The target was a STAS domain-containing protein from the Bacteroidota/Chlorobiota group, with this sequence: MMVSHQNAKAASIQLGTNVLGGADAVEFSTLVRELGDKGVTTLVIDMSNVQIMNSSGLGMLVASLSTMRKFGGTVKFAAVPEKVQTLLTMTHLNSVFQMYPTTQEALDSQ

The starting design was a 73-residue minibinder: DDDDDERLYRTIKEIKEKVREKGEEELEILVDILRMQYAAIMFLRNDPEYRPDYKKIKKHAKKLAKKLKKALK

This is the structural model for those sequences.
Amino acid sequence: MMVSHQNAKAASIQLGTNVLGGADAVEFSTLVRELGDKGVTTLVIDMSNVQIMNSSGLGMLVASLSTMRKFGGTVKFAAVPEKVQTLLTMTHLNSVFQMYPTTQEALDSQ
Amino acid sequence: DDDDDERLYRTIKEIKEKVREKGEEELEILVDILRMQYAAIMFLRNDPEYRPDYKKIKKHAKKLAKKLKKALK
């Protein structure tokens, strides 16, 4: 996972190839909370490298929305692969997350 | 409510075990979808902003669970 700061209130996290939960979910949740503590209110999840996602991986992403909401912020998705877009539609989560073609477009959005 | 969500959890657990015993790939995919829906409702259920999404996702999860139970008879 790679973190980039656009500014004091906006950051992005680039996910790895396998989003399967486990130890990665603990690391991810800690990182999201730390970003919120530092004042980040727009978190972009960059999925350009994602190849595999399971239910635990999706759960950690929904948990990140819950965490950011507690800090008065939100979570946006960027570069979502077709397989993950289908998964979001099949789970009826496609209306919960705003999706953008690129991380920069997500960061530039209102 | 919490009781309704607990019943859904137990139902999903039962379905998962039966589908694993059959080993049918298509049914296993549907179980994965059902488990993802359940994970989502557990994180959304206490957020007023996402209450409509929580209700919609839960309704679809219950419908899928019912379909899977019929297919496993």

The site was a largely helical face of the target, where hydrophobic L58, V62, L65, L87, M90, L93 and V96 lay among polar residues such as S55, S66, R69, H92 and S95. The binder's second helix laid M36, A40, F43 and L44 across this face. The following loop met target R69 through D47, E49 and Y50, and the third helix reached target H92, L93, S95 and V96.

All structures and binding outcomes here were computational predictions, and none was measured. Each variant was compared with its parent, the best design up to that point.

## Variant 1

D32N+F43Y+Y50D left computed binding about the same. Binder N32 hydrogen-bonded to target S55, Y43 moved from target V62 and A63 to L65 and R69, and D50 traded the tyrosine's packing for a salt bridge with R69. The pose shifted, and binder M36 changed partners, so the new contacts may only have offset those lost. The parent was kept.

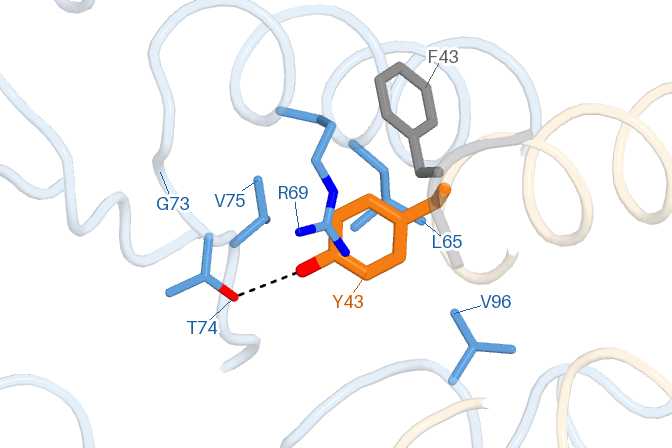
F43Y near target L65, R69 and V96, with the old binder laid onto the new pose, the old side chain gray, the new one orange and target residues blue. Here and below, any dashes link polar atoms that lie close in one sampled model; some don't hold up in repeat predictions, and the text doesn't count them.

## Variant 2

I29L+R35E+F43E was expected to enhance affinity greatly. In the second helix, E43 kept the phenylalanine's contacts with target V62 and A63 and added G59; a glutamate's methylene groups can pack while its charged tip stays solvated. Position 29 still had no steady partner, and position 35 still only grazed target S55. Elsewhere, binder A39 met S55 and D47 hydrogen-bonded to target S66, while Y50 left R69. No single swap could be credited, and all three entered the new parent.

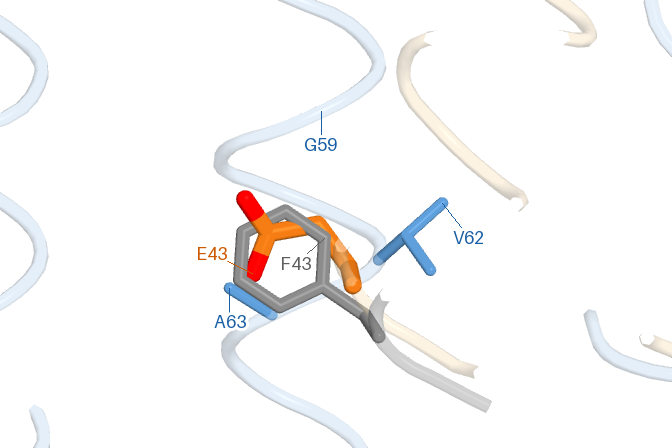
F43E beside target G59, V62 and A63.

## Variant 3

E43V made no real difference to predicted binding. Valine still touched target V62 and A63, though not G59. This suggested that a compact nonpolar group could serve here and that the negative charge was not essential. The parent retained E43.

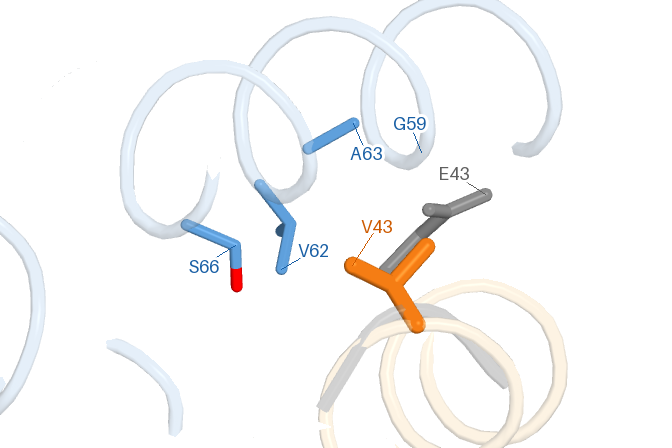
E43V with target G59, V62, A63 and S66.

## Variant 4

E49P+Y50R+D53L was computed to be highly unfavorable, and was dropped. The model could no longer place the binder reliably. In the parent, E49 had rested against target R69, Y50 against L65 and V96, and D53 had hydrogen-bonded to S95. Proline restricts a loop, arginine could repel R69, and leucine cannot replace that hydrogen bond; any of these might have contributed.

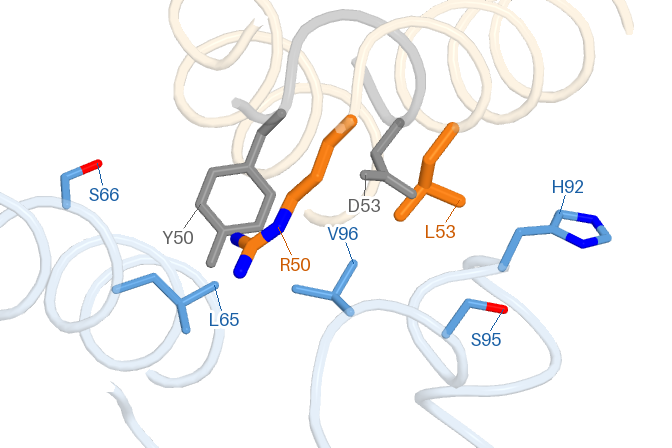
Y50R and D53L near target L65, S95 and V96.

## Variant 5

With L44F+D53E+H60E+K63E, computed binding fell steeply, and the parent stood. No dependable complex emerged. The swaps altered the binder's contacts with target V62 (from L44), S95 and V96 (from D53), and H92 (from H60); K63 had no steady partner. The third helix also became more negative, but the causes could not be separated.

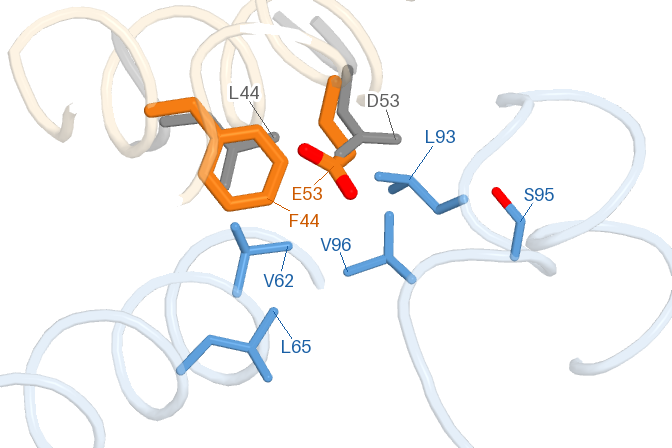
L44F and D53E near target V62, L93, S95 and V96.

## Variant 6

Q37L+E43Y+Y50F+K56L was far less likely to bind, by the model, and was discarded. Its docking was uncertain. The leucines could not reproduce the hydrogen bonds from binder Q37 to the backbone of target T91 and from K56 to S95. Position 43 also grew bulkier and position 50 lost its hydroxyl, leaving several possible explanations.

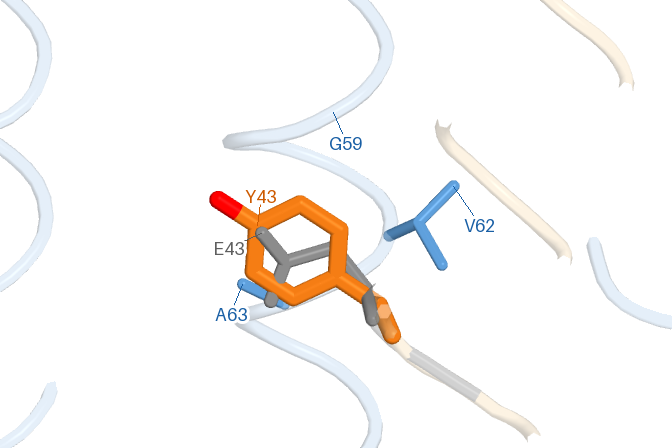
E43Y facing target G59, V62 and A63.

## Variant 7

E43R was inferior by the score, so glutamate stayed. Arginine touched the same target residues, G59, V62 and A63, and the contacts therefore did not explain the decline. One possibility was that a positive charge sat poorly on a target helix that also carried R69 and K70.

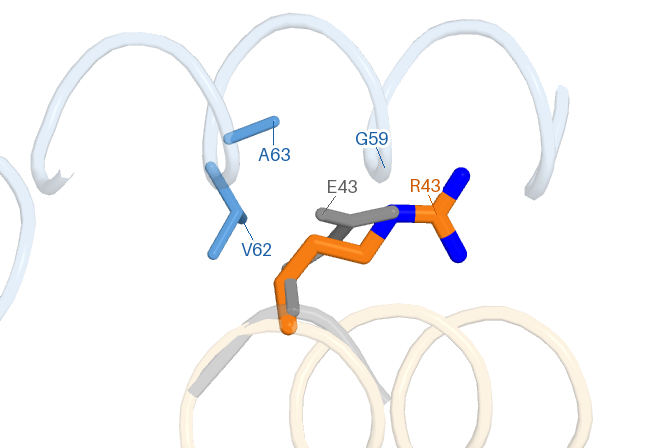
E43R beside target G59, V62 and A63.

## Variant 8

A39M+E43Q+D47A+I57K was expected to reduce affinity sharply, and was set aside. No binding mode was predicted with confidence. D47A removed the group that bonded to target S66 and R69, I57K put a charge where isoleucine had met target H92 and L93, and A39M added bulk against target S55. These plausible costs obscured any effect of the milder E43Q.

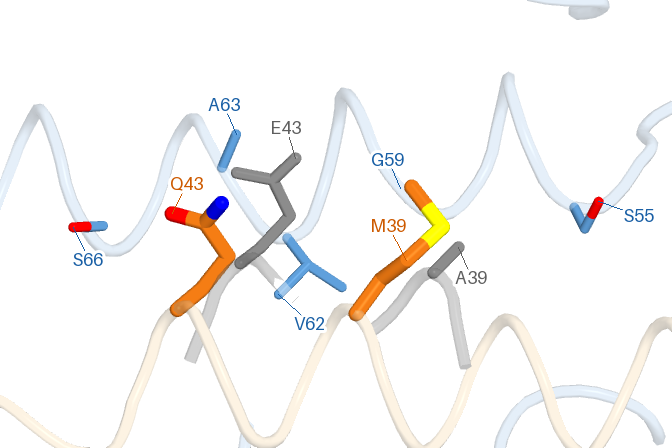
E43Q and A39M near target S55, G59, V62 and A63.

## Variant 9

Computed binding went up with E25K, which became the parent. Neither side chain at this second-helix position made steady contact with the target, and the only addition was packing between binder D47 and target S66. The contacts offered little explanation, although an indirect effect on the binder's charge or helix was conceivable.

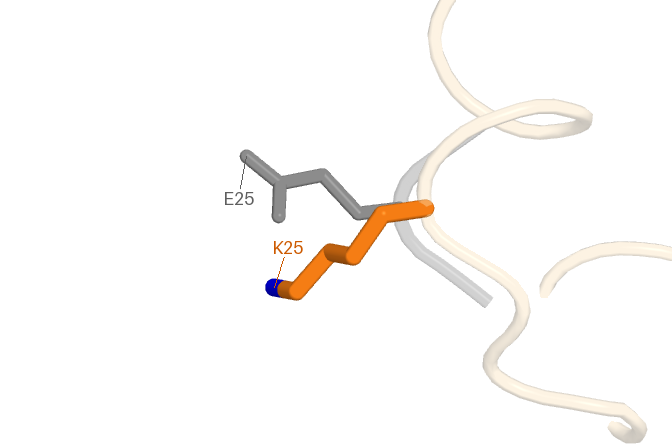
E25K, with no target residue close enough to be drawn.

## Variant 10

E43L was far inferior by the score and was not kept. Leucine only brushed target V62 and S66, where glutamate had lain against G59, V62 and A63. Binder A39 lost target S55, L44 lost V62, and D47 lost its hydrogen bond to S66. Since valine had been tolerated, the likely trouble was shape: leucine branches farther from the backbone and may have unseated the helix.

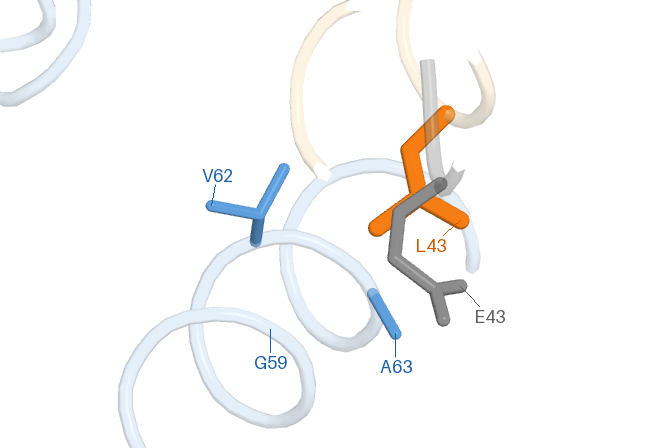
E43L with target G59, V62 and A63.

## Variant 11

A40S was computed to be unfavorable, and alanine remained. Serine still touched target L93; elsewhere, binder I57 gained target H92 and D47 lost its packing against S66. A hydroxyl is costly to bury beside a leucine without a hydrogen-bond partner, which may explain why so small a swap mattered.

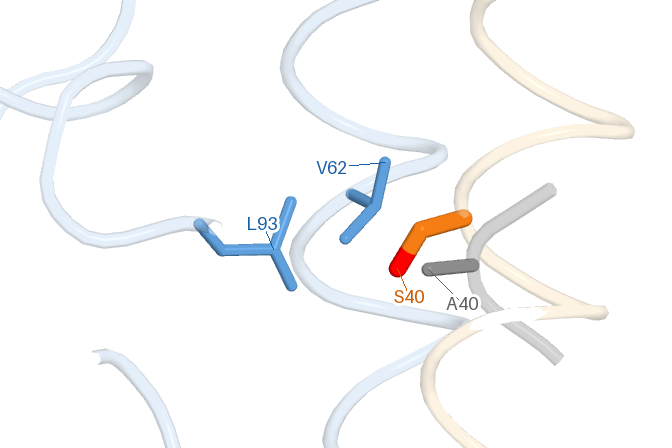
A40S near target V62 and L93.

## Variant 12

M36L+D47T+E49W+Y50I sent computed binding far down and was abandoned. The binder's position became uncertain. Flexible M36 had fitted among target N54, S55, L58, L87 and T91, a space that branched leucine might fill poorly. The other swaps rebuilt the loop facing target L65, S66 and R69 and removed its two acidic side chains, so either region could have been responsible.

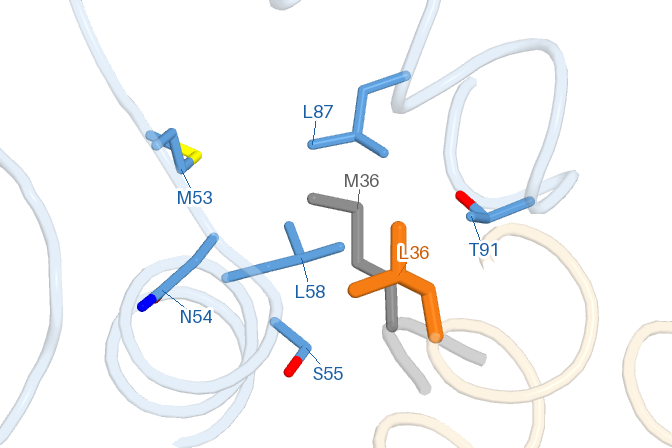
M36L among target M53, N54, S55, L58, L87 and T91.

## Variant 13

I33L+E49K+Y50W+K56L was about level with the parent by the score, and did not replace it. L33 still met target M90 and T91, K49 still met R69, and W50 still covered L65 and V96. L56 gave up the hydrogen bond to target S95, while binder H60 gained one to H92. These positions appeared adaptable, although gains may have masked losses.

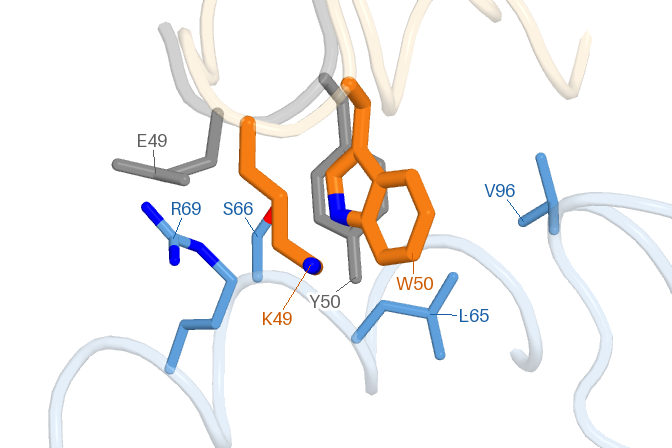
Y50W and E49K near target L65, S66, R69 and V96.

## Variant 14

The model rated E49K+K56I+I57S much less likely to bind, and the parent was retained. It found no trustworthy arrangement of the chains. E49K and loss of the bond from K56 to target S95 had both been tolerated in variant 13. Suspicion therefore fell on I57S, which removed a hydrophobic partner for target L93, though that swap was never tested alone.

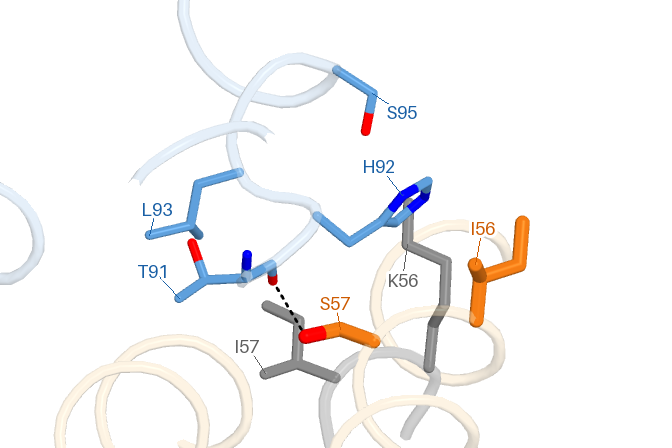
I57S and K56I near target H92, L93 and S95.

## Variant 15

A40F was expected to reduce affinity greatly, and was rejected. The ring reached target V62 and V96 as well as L93, but binder A39 lost target S55, E43 lost G59, and D47 lost its hydrogen bond to S66. The extra bulk probably displaced the helix. Together with A40S, this suggested a need for a side chain both small and nonpolar.

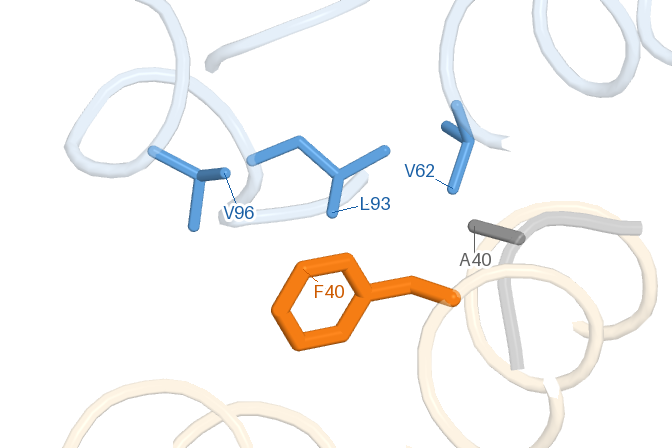
A40F against target V62, L93 and V96.

## Variant 16

L29F+Y50K+I57F proved strongly unfavorable in the computation and was not carried forward. The predicted complex was too uncertain to read. L29 had only skimmed target M90, but lysine replaced the aromatic cover over target L65 and V96, and F57 might have crowded target L93. Their separate effects remained unknown.

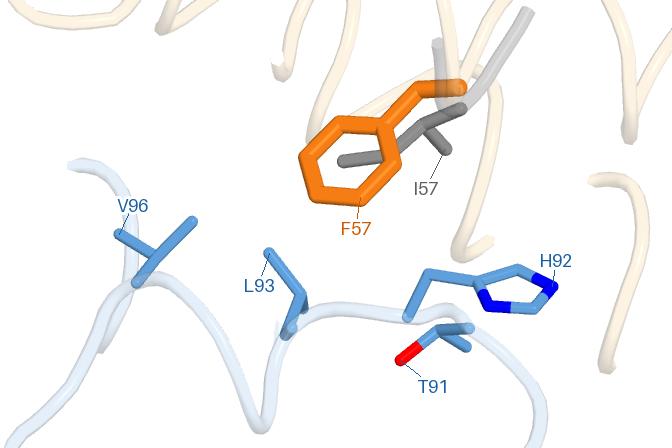
I57F near target T91, H92, L93 and V96.

## Variant 17

K56R was expected to enhance affinity, and became the parent. In the third helix, arginine kept lysine's hydrogen bond to target S95 and added one to the backbone of H92. Its guanidinium group can donate hydrogen bonds in several directions, and bridging these two residues plausibly accounted for the gain.

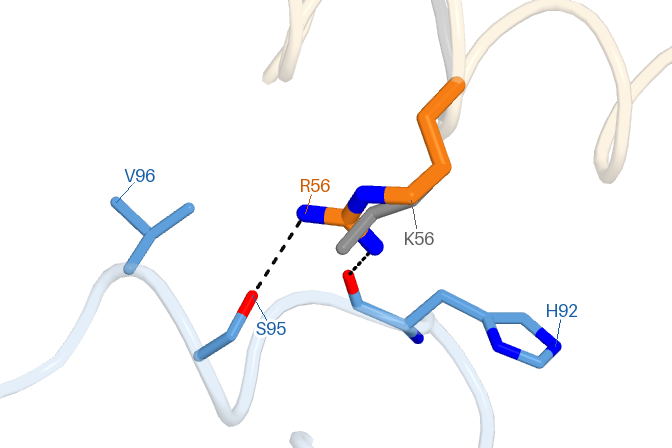
K56R with target H92, S95 and V96.

## Variant 18

D32L+I33V+L44F+H60Y was superior by the score and was adopted. L32 lightly touched target N54, S55 and L87, where aspartate had made no steady contact. V33 kept target M90 and T91, F44 added L93 to V62, and Y60 stayed against H92. Binder L29 gained target M90, M36 gained M53, and Y50 exchanged V96 for S66. Broader nonpolar coverage may have helped, but no swap was isolated. L44F, also present in variant 5, was evidently acceptable in this setting.

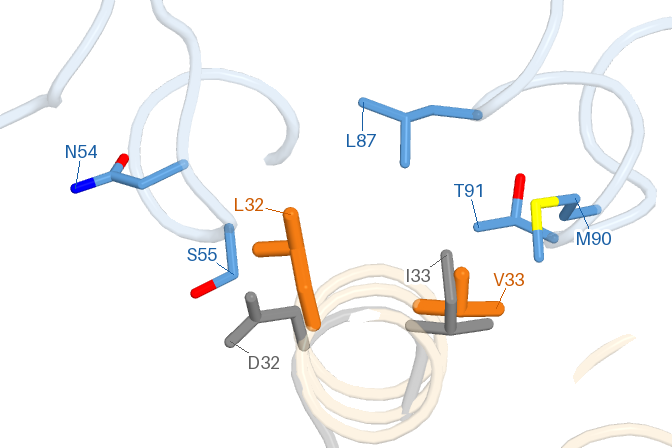
I33V and D32L near target N54, S55, L87, M90 and T91.

## The final design

Variant 18 was the best overall, with a confidently modelled interface and computed binding far above that of the start. It carried E25K+I29L+D32L+I33V+R35E+F43E+L44F+K56R+H60Y.

Its sequence was: DDDDDERLYRTIKEIKEKVREKGEKELELLVLVLEMQYAAIMEFRNDPEYRPDYKRIKKYAKKLAKKLKKALK

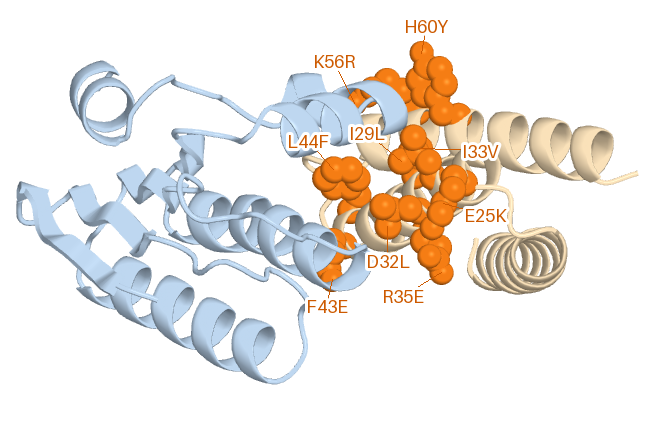
The whole final complex, with the target pale blue, the binder pale orange and side chains that differ from the start as orange spheres.

## What the target wanted

The predictions favored a closely seated helix with a largely nonpolar face. Binder M36 lay among target M53, N54, S55, L58, L87 and T91, with L29 and V33 against M90, F44 against V62 and L93, and I57 against H92 and L93. Single swaps gave the clearest guidance: position 40 favored small, nonpolar alanine opposite target L93, and position 43 favored glutamate or valine opposite V62 and A63.

Around this core, the model preferred arginine at binder position 56, bridging target H92 and S95, and lysine over glutamate at 25, for unclear reasons. The best design also kept Q37 bonded to the backbone of target T91, D47 paired with S66 and R69, and aromatic rings at 50 and 60 against L65 and H92, respectively.

The predictions argued against bulk or a hydroxyl at binder position 40, and against leucine or arginine at 43. Replacing M36, Q37, D47, D53 or I57 also looked risky, though less certainly, because those residues were only ever changed alongside others.